# Reading the surface of ribosome-binding factor A

An arginine sat on one of the target's helices, directly beside a leucine, so that a positive charge and a greasy side chain shared one small patch of surface. The target was ribosome-binding factor A from Chloroflexota, and we followed a 63-residue minibinder against it. Every structure and binding effect here was predicted by computer, and none was measured in a laboratory.

The target sequence was: MVSINRAQRIADRIFEELSIIFLREISDPRIVNVSVTGVKIDRELTFADVYISSLDGKNKAPQILNGLNHAKGFIRKELASRIQLRVVPNLRFHWDPTPDQADRIDKLIASLHNQNQLPDENNQIPDDK

The binder started as: NEFEEMLQKMYEMYDSLANMIESLYKEQRKSGKPSKKLLALIRFYIKLKFFVKKEKEKYRESQ

The two are predicted to dock like this:
Amino acid sequence: MVSINRAQRIADRIFEELSIIFLREISDPRIVNVSVTGVKIDRELTFADVYISSLDGKNKAPQILNGLNHAKGFIRKELASRIQLRVVPNLRFHWDPTPDQADRIDKLIASLHNQNQLPDENNQIPDDK
Amino acid sequence: NEFEEMLQKMYEMYDSLANMIESLYKEQRKSGKPSKKLLALIRFYIKLKFFVKKEKEKYRESQ
């Protein structure tokens, strides 16, 4: 069983890798428009609960979830090749019915502006960043 | 028209963001260092696509 902080870092890493897999590695027309909106994982790393949504809308959720479950083995294999875990968690896919587009976009834009508004000595590139 | 011009600019932004995401991903994988920018950029890209989809639907319903 891992610490809460380590479990969160693993969940974030799975989110990133799955997002790349869905962005570039999936051509199945049933799930090509799927986006990962969140990942939660238990501290035993047994299951990764993957929350998804789609531009096709919630009326397509049963068909999309069926396609994801059909492709689950492929997706888990791709994830296993990208993450250095001894045991890759089993994937469980859940439909996310309430994507928050406007408010979250505003918060992301504000976060980017705050990074750019830090005291700026010059436009120098930091060595460690 | 102006709406169609906005959509074209948004589609060009999709390509730019996808390329930036892939570049950050490749650098993170090569260096082994985590990147807070990668996660934030992926989330922004997803939100933008849903926002543009909604605006297209609103425009078509207003025609």

The binder met the target with two helices joined by a loop. Each mutant was made from the working design, meaning the best so far, and was compared with it.

## The target's helical face and neighboring strands

We began with I42V. The binder's Ile42, on its second helix, lay against the target's Phe15, Glu16 and Ser19. This substitution probably impaired binding, and severely. The mutant could not be placed reliably on the target, so it had no new contacts to inspect. Valine is just one carbon smaller, which suggested that the fit here depended on isoleucine's full reach.

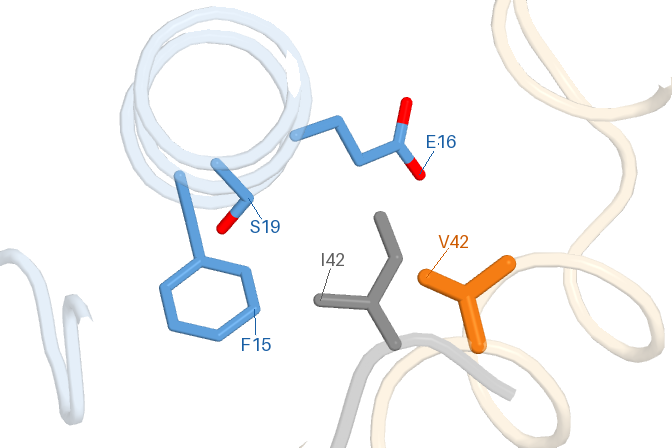
I42V beside the target's Phe15, Glu16 and Ser19, with the old side chain gray, the new one orange and target residues blue. Each close-up shows one of several predicted models, with close polar atoms joined by dashes; the discussion ignores those that don't recur across predictions.

Next came Q28M with F50A. The binder's Gln28 hydrogen-bonded to the target's Glu16, while its Phe50 rested on the target's Ser53, Ser54 and Leu55. In the prediction, this mutant looked like a far worse binder than the working design, and its position was uncertain. Methionine cannot donate that hydrogen bond and alanine lacks the ring, so either could have been responsible.

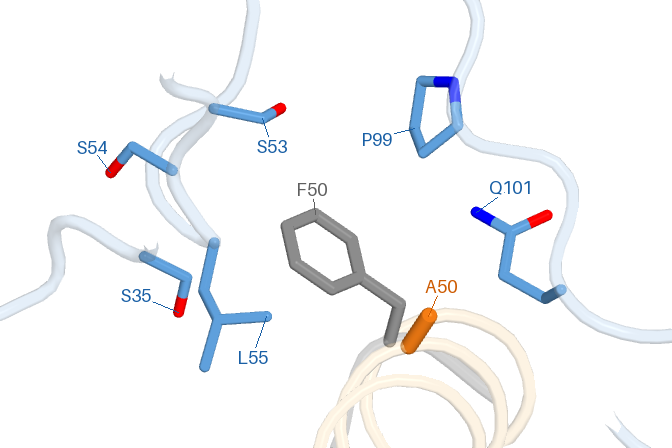
F50A with the target's Ser35, Ser53, Ser54 and Leu55.

A18N and E22P both fell in the binder's first helix. Ala18 only grazed the target's Arg24, whereas Glu22 leaned on that arginine and formed a salt bridge with it. Together, the substitutions were predicted to strongly disfavor binding. No dependable complex emerged. Proline disrupts helices and asparagine suits them less well than alanine, so damage to the helix was plausible, though the two effects could not be separated.

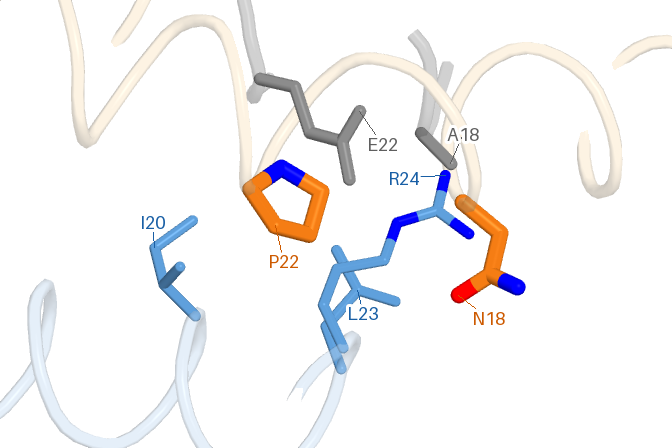
E22P and A18N near the target's Ile20, Leu23 and Arg24.

Y25F removed a single hydroxyl. The binder's Tyr25 hydrogen-bonded to the target's Glu17 and Arg82, and lay against Glu17 and Ile20. Were the binder to take on Y25F, the expected result would be a large loss of binding. The model found no convincing arrangement for it. Since the ring remained, the hydroxyl's hydrogen bonds were the likely missing ingredient.

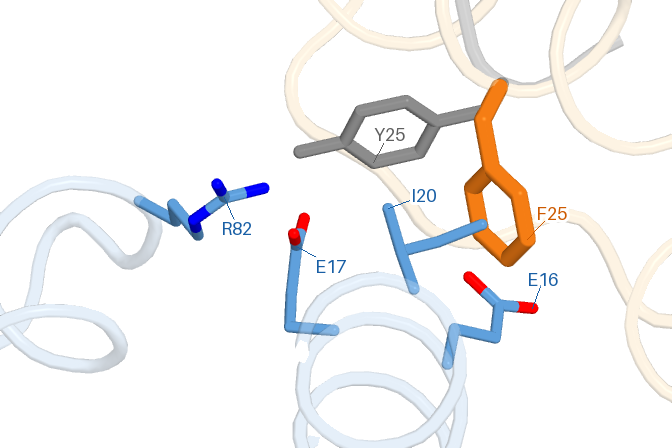
Y25F among the target's Glu16, Glu17, Ile20 and Arg82.

F50Y added a hydroxyl to the binder's Phe50, the ring covering the target's Ser53, Ser54 and Leu55. The prediction flagged it as probably much looser than the working design. Its contacts were unresolved, but the site may have had neither room nor a partner for a polar tip.

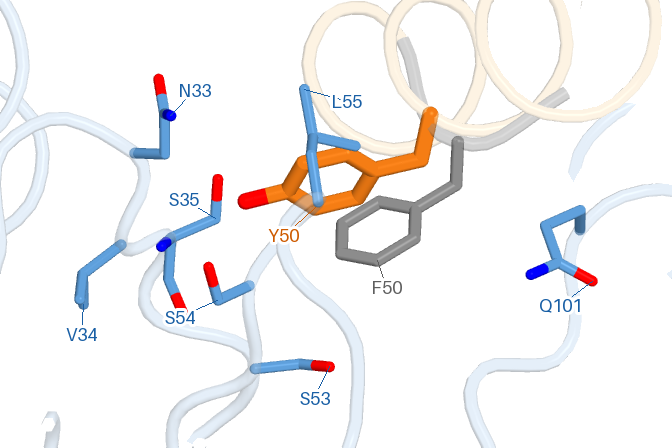
F50Y with the target's Ser35, Ser53, Ser54 and Leu55.

## Along the sides of the interface

E22D shortened the binder's Glu22, the salt-bridge partner of the target's Arg24, while keeping its charge. The resulting binder was predicted to be looser than the working design, with no trustworthy placement. A negative charge alone was apparently insufficient here, perhaps because aspartate has less reach and offers less surface for contact.

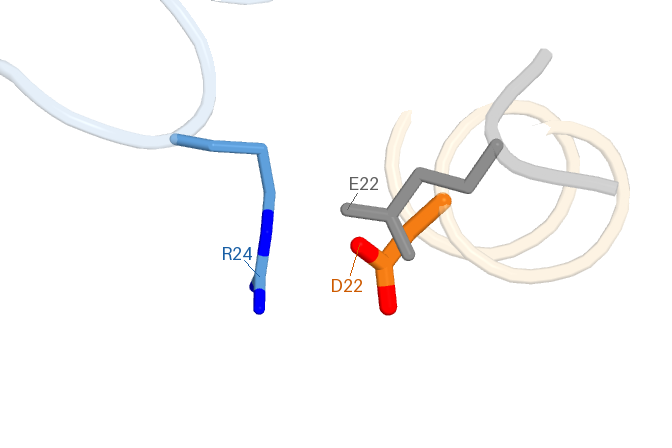
E22D beside the target's Arg24.

K53Y replaced the binder's Lys53, which lay along the target's Leu55. It probably impaired binding. The complex was too uncertain to show why, although a rigid ring might have followed that surface less easily than lysine's flexible chain.

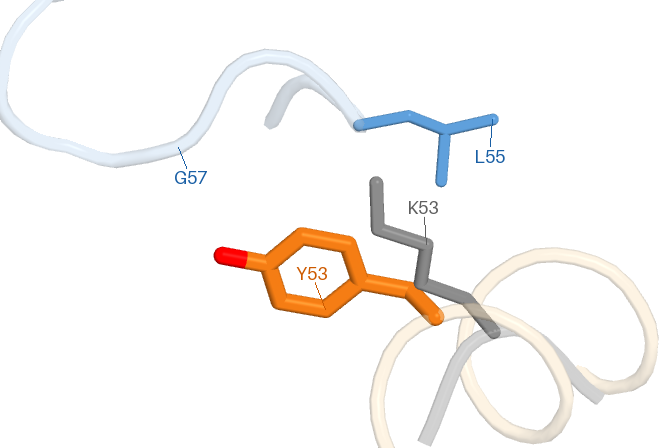
K53Y near the target's Leu55 and Gly57.

L38K changed the binder's Leu38, which sat against the target's Glu16. This mutant looked like a much worse binder in the computation, and it never settled clearly on the target. Lysine beside glutamate might sound attractive, but leucine may have been supplying a nonpolar fit that a charged chain could not replace.

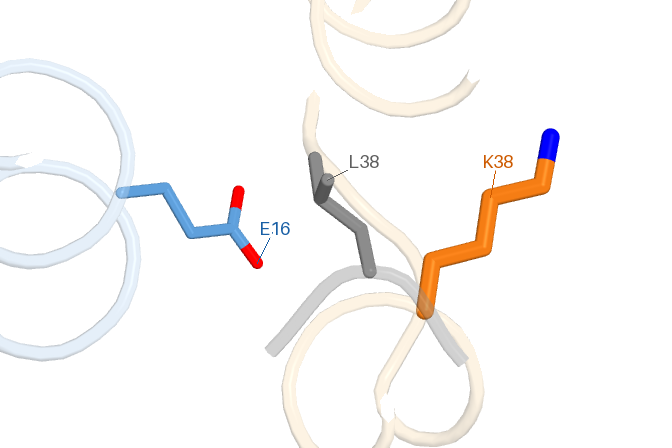
L38K beside the target's Glu16.

L48V altered the binder's Leu48, which only brushed the target's Ile105. The substitution was predicted to disfavor binding heavily, and left the docking in doubt. So faint a contact did not explain the result. Valine is a poorer helix former, and the cost may have arisen within the binder itself.

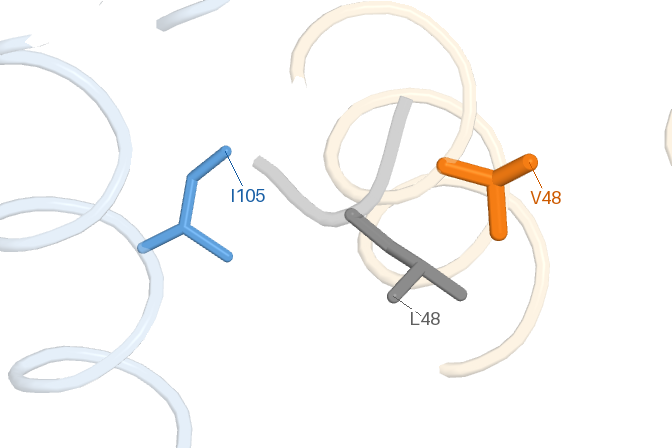
L48V near the target's Ile105.

E22R came with I42M. The binder's Glu22 paired with the target's Arg24, and its Ile42 fitted against the target's Phe15, Glu16 and Ser19. With both substitutions, the expected result was a large loss of binding. No credible geometry was found. One put a positive charge opposite another, and the other exchanged a branched side chain for a flexible one. Either might have contributed.

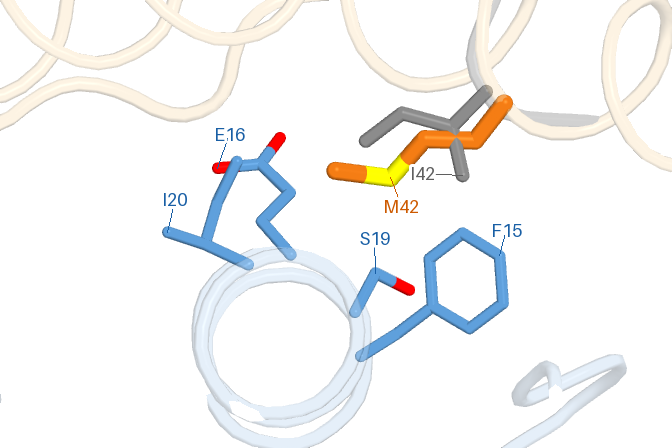
I42M with the target's Phe15, Glu16, Ser19 and Ile20.

N19W and K33Y introduced aromatic rings in the binder's first helix and loop, where neither Asn19 nor Lys33 had a lasting contact with the target. The pair was flagged as probably looser than the working design. Its placement was unreliable, and the contacts offered no explanation. We still had the starting sequence as our working design.

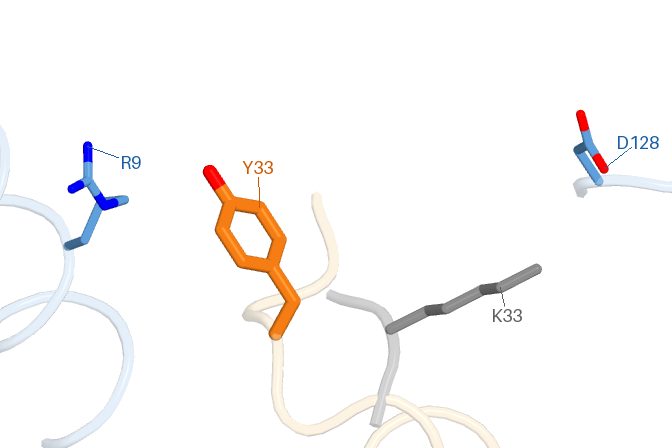
K33Y with the target's Arg9 and Asp128.

## The patch around Leu23

E22F put a ring in place of the binder's Glu22, which touched the target's Arg24 and held it in a salt bridge. The resulting binder was predicted to be tighter than the working design. Phe22 lay across the target's Ile20, Leu23 and Arg24. Covering two hydrophobic side chains, while staying against the arginine, apparently outweighed the lost charge pair. We carried E22F forward.

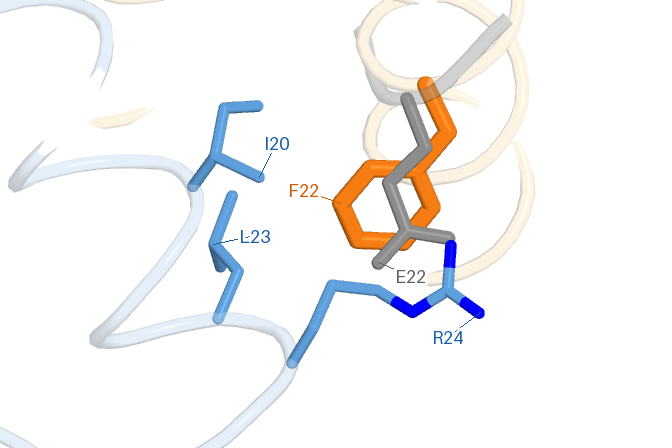
E22F against the target's Ile20, Leu23 and Arg24.

F22W then enlarged the binder's ring over the target's Ile20, Leu23 and Arg24. It probably impaired binding greatly, and the model could no longer position the binder with any assurance. The patch seemed to suit a single ring, with tryptophan perhaps too bulky or awkwardly shaped. Phe22 stayed.

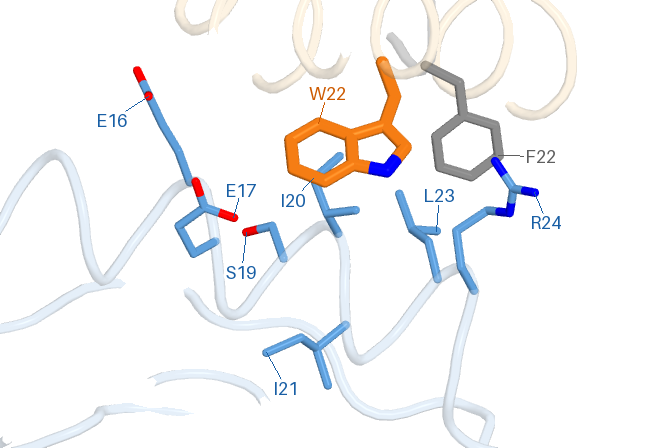
F22W with the target's Ile20, Leu23, Arg24 and their neighbors.

## The binder's loop and second helix

P34R arrived with K54R. The binder's Pro34, in the loop, made no persistent target contact, and its Lys54 just skimmed the target's Pro99. In the prediction, this mutant looked like a better binder than the working design. Arg34 formed a salt bridge with the target's Glu16 and lay against the target's Arg13, despite their like charges. Arg54 made only glancing contact with the target's Asp100 and Gln101. The new bridge was a plausible reason, but neither substitution was tested alone. Both were kept.

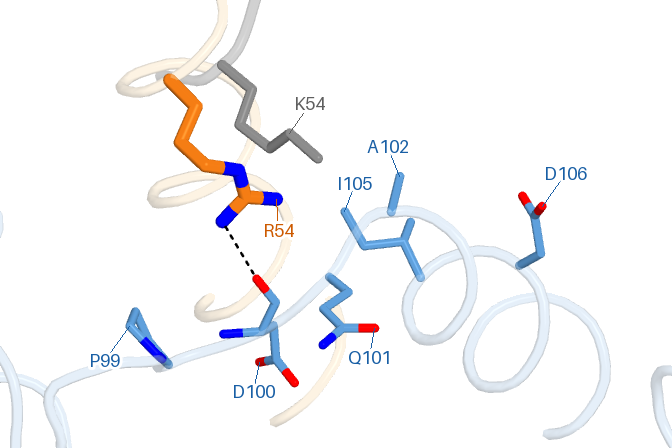
K54R near the target's Pro99, Asp100 and Gln101.

F50I changed the binder's Phe50, which by now touched the target's Ser35, Ser53, Ser54, Leu55 and Pro99. The substitution was computed to strongly disfavor binding. The binder shifted, and Ile50 retained only Pro99. Taken with the tyrosine result, this suggested that the site needed a flat, wholly nonpolar ring, and that hydrophobicity alone was not enough.

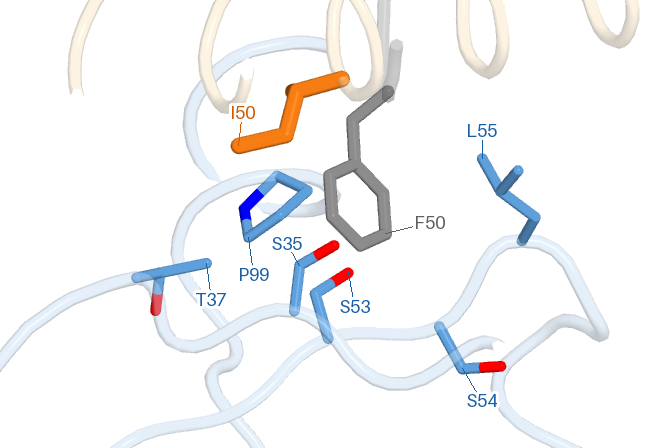
F50I with the target's Ser35, Ser53, Ser54, Leu55 and Pro99.

## Arg24 and the strands

K26D reversed the charge of the binder's Lys26, a first-helix residue with no regular target partner. Were the binder to take it on, the predicted result would be an improvement in binding. Asp26 formed a salt bridge with the target's Arg24, although the binder's Phe22 lost touch with the target's Ile20. The gain likely came from giving the arginine an acidic partner again, one helical turn from the ring, and from removing a nearby positive charge. K26D joined the working design.

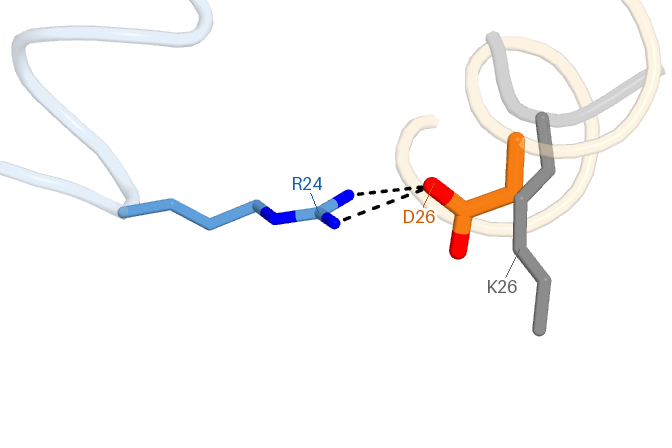
K26D beside the target's Arg24.

L38I was paired with F50I. The binder's Leu38 rested against the target's Glu16, and its Phe50 covered the target's Ser35, Ser53, Ser54 and Leu55. This mutant was flagged as probably looser than the working design. Ile38 still met Glu16, but Ile50 reached only the target's Pro99, and the binder shifted. Its Phe22 regained the target's Ile20 and its Arg54 formed a salt bridge with the target's Asp103, while its Tyr25 lost the hydrogen bond to the target's Arg82. Losing the ring at position 50 was the likelier cause, given the earlier F50I mutant. We kept neither substitution.

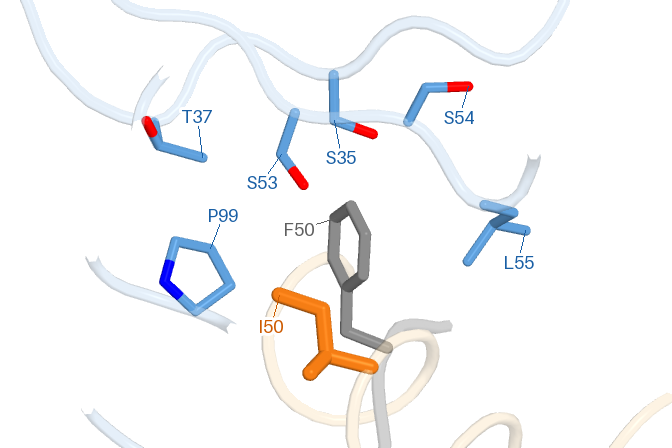
F50I among the target's Ser35, Thr37, Ser53, Ser54, Leu55 and Pro99.

## The whole interface

The best design carried E22F, K26D, P34R and K54R. It was predicted to bind far better than the starting design, with a confidently modelled interface.

Its sequence was: NEFEEMLQKMYEMYDSLANMIFSLYDEQRKSGKRSKKLLALIRFYIKLKFFVKREKEKYRESQ

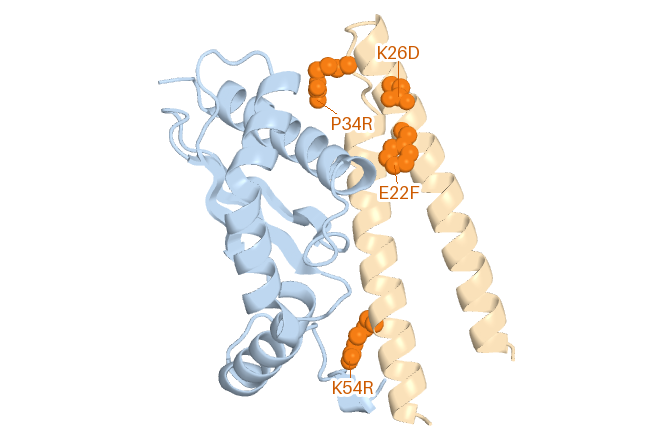
The whole final complex, with the target pale blue, the binder pale orange and the side chains that differ from the start as orange spheres.

So what did this target want? Around its Leu23 and Arg24, the predictions favored phenylalanine at binder position 22 and an acidic partner for the arginine at position 26. Its Glu17 and Arg82 called for the tyrosine hydroxyl at binder position 25. Along its Phe15, Glu16 and Ser19, the favored arrangement had binder Leu38 and Ile42 providing nonpolar contact, with Gln28 and Arg34 as polar partners for Glu16, although those last two were never tested singly. At its strands and Leu55, the predictions favored phenylalanine at binder position 50, with lysine at 53 alongside.

They argued against aspartate or tryptophan at binder position 22, lysine at 38, tyrosine or isoleucine at 50, and tyrosine at 53. They also warned against trimming the binder's Tyr25, Ile42 or Leu48, since even those conservative substitutions carried large predicted costs.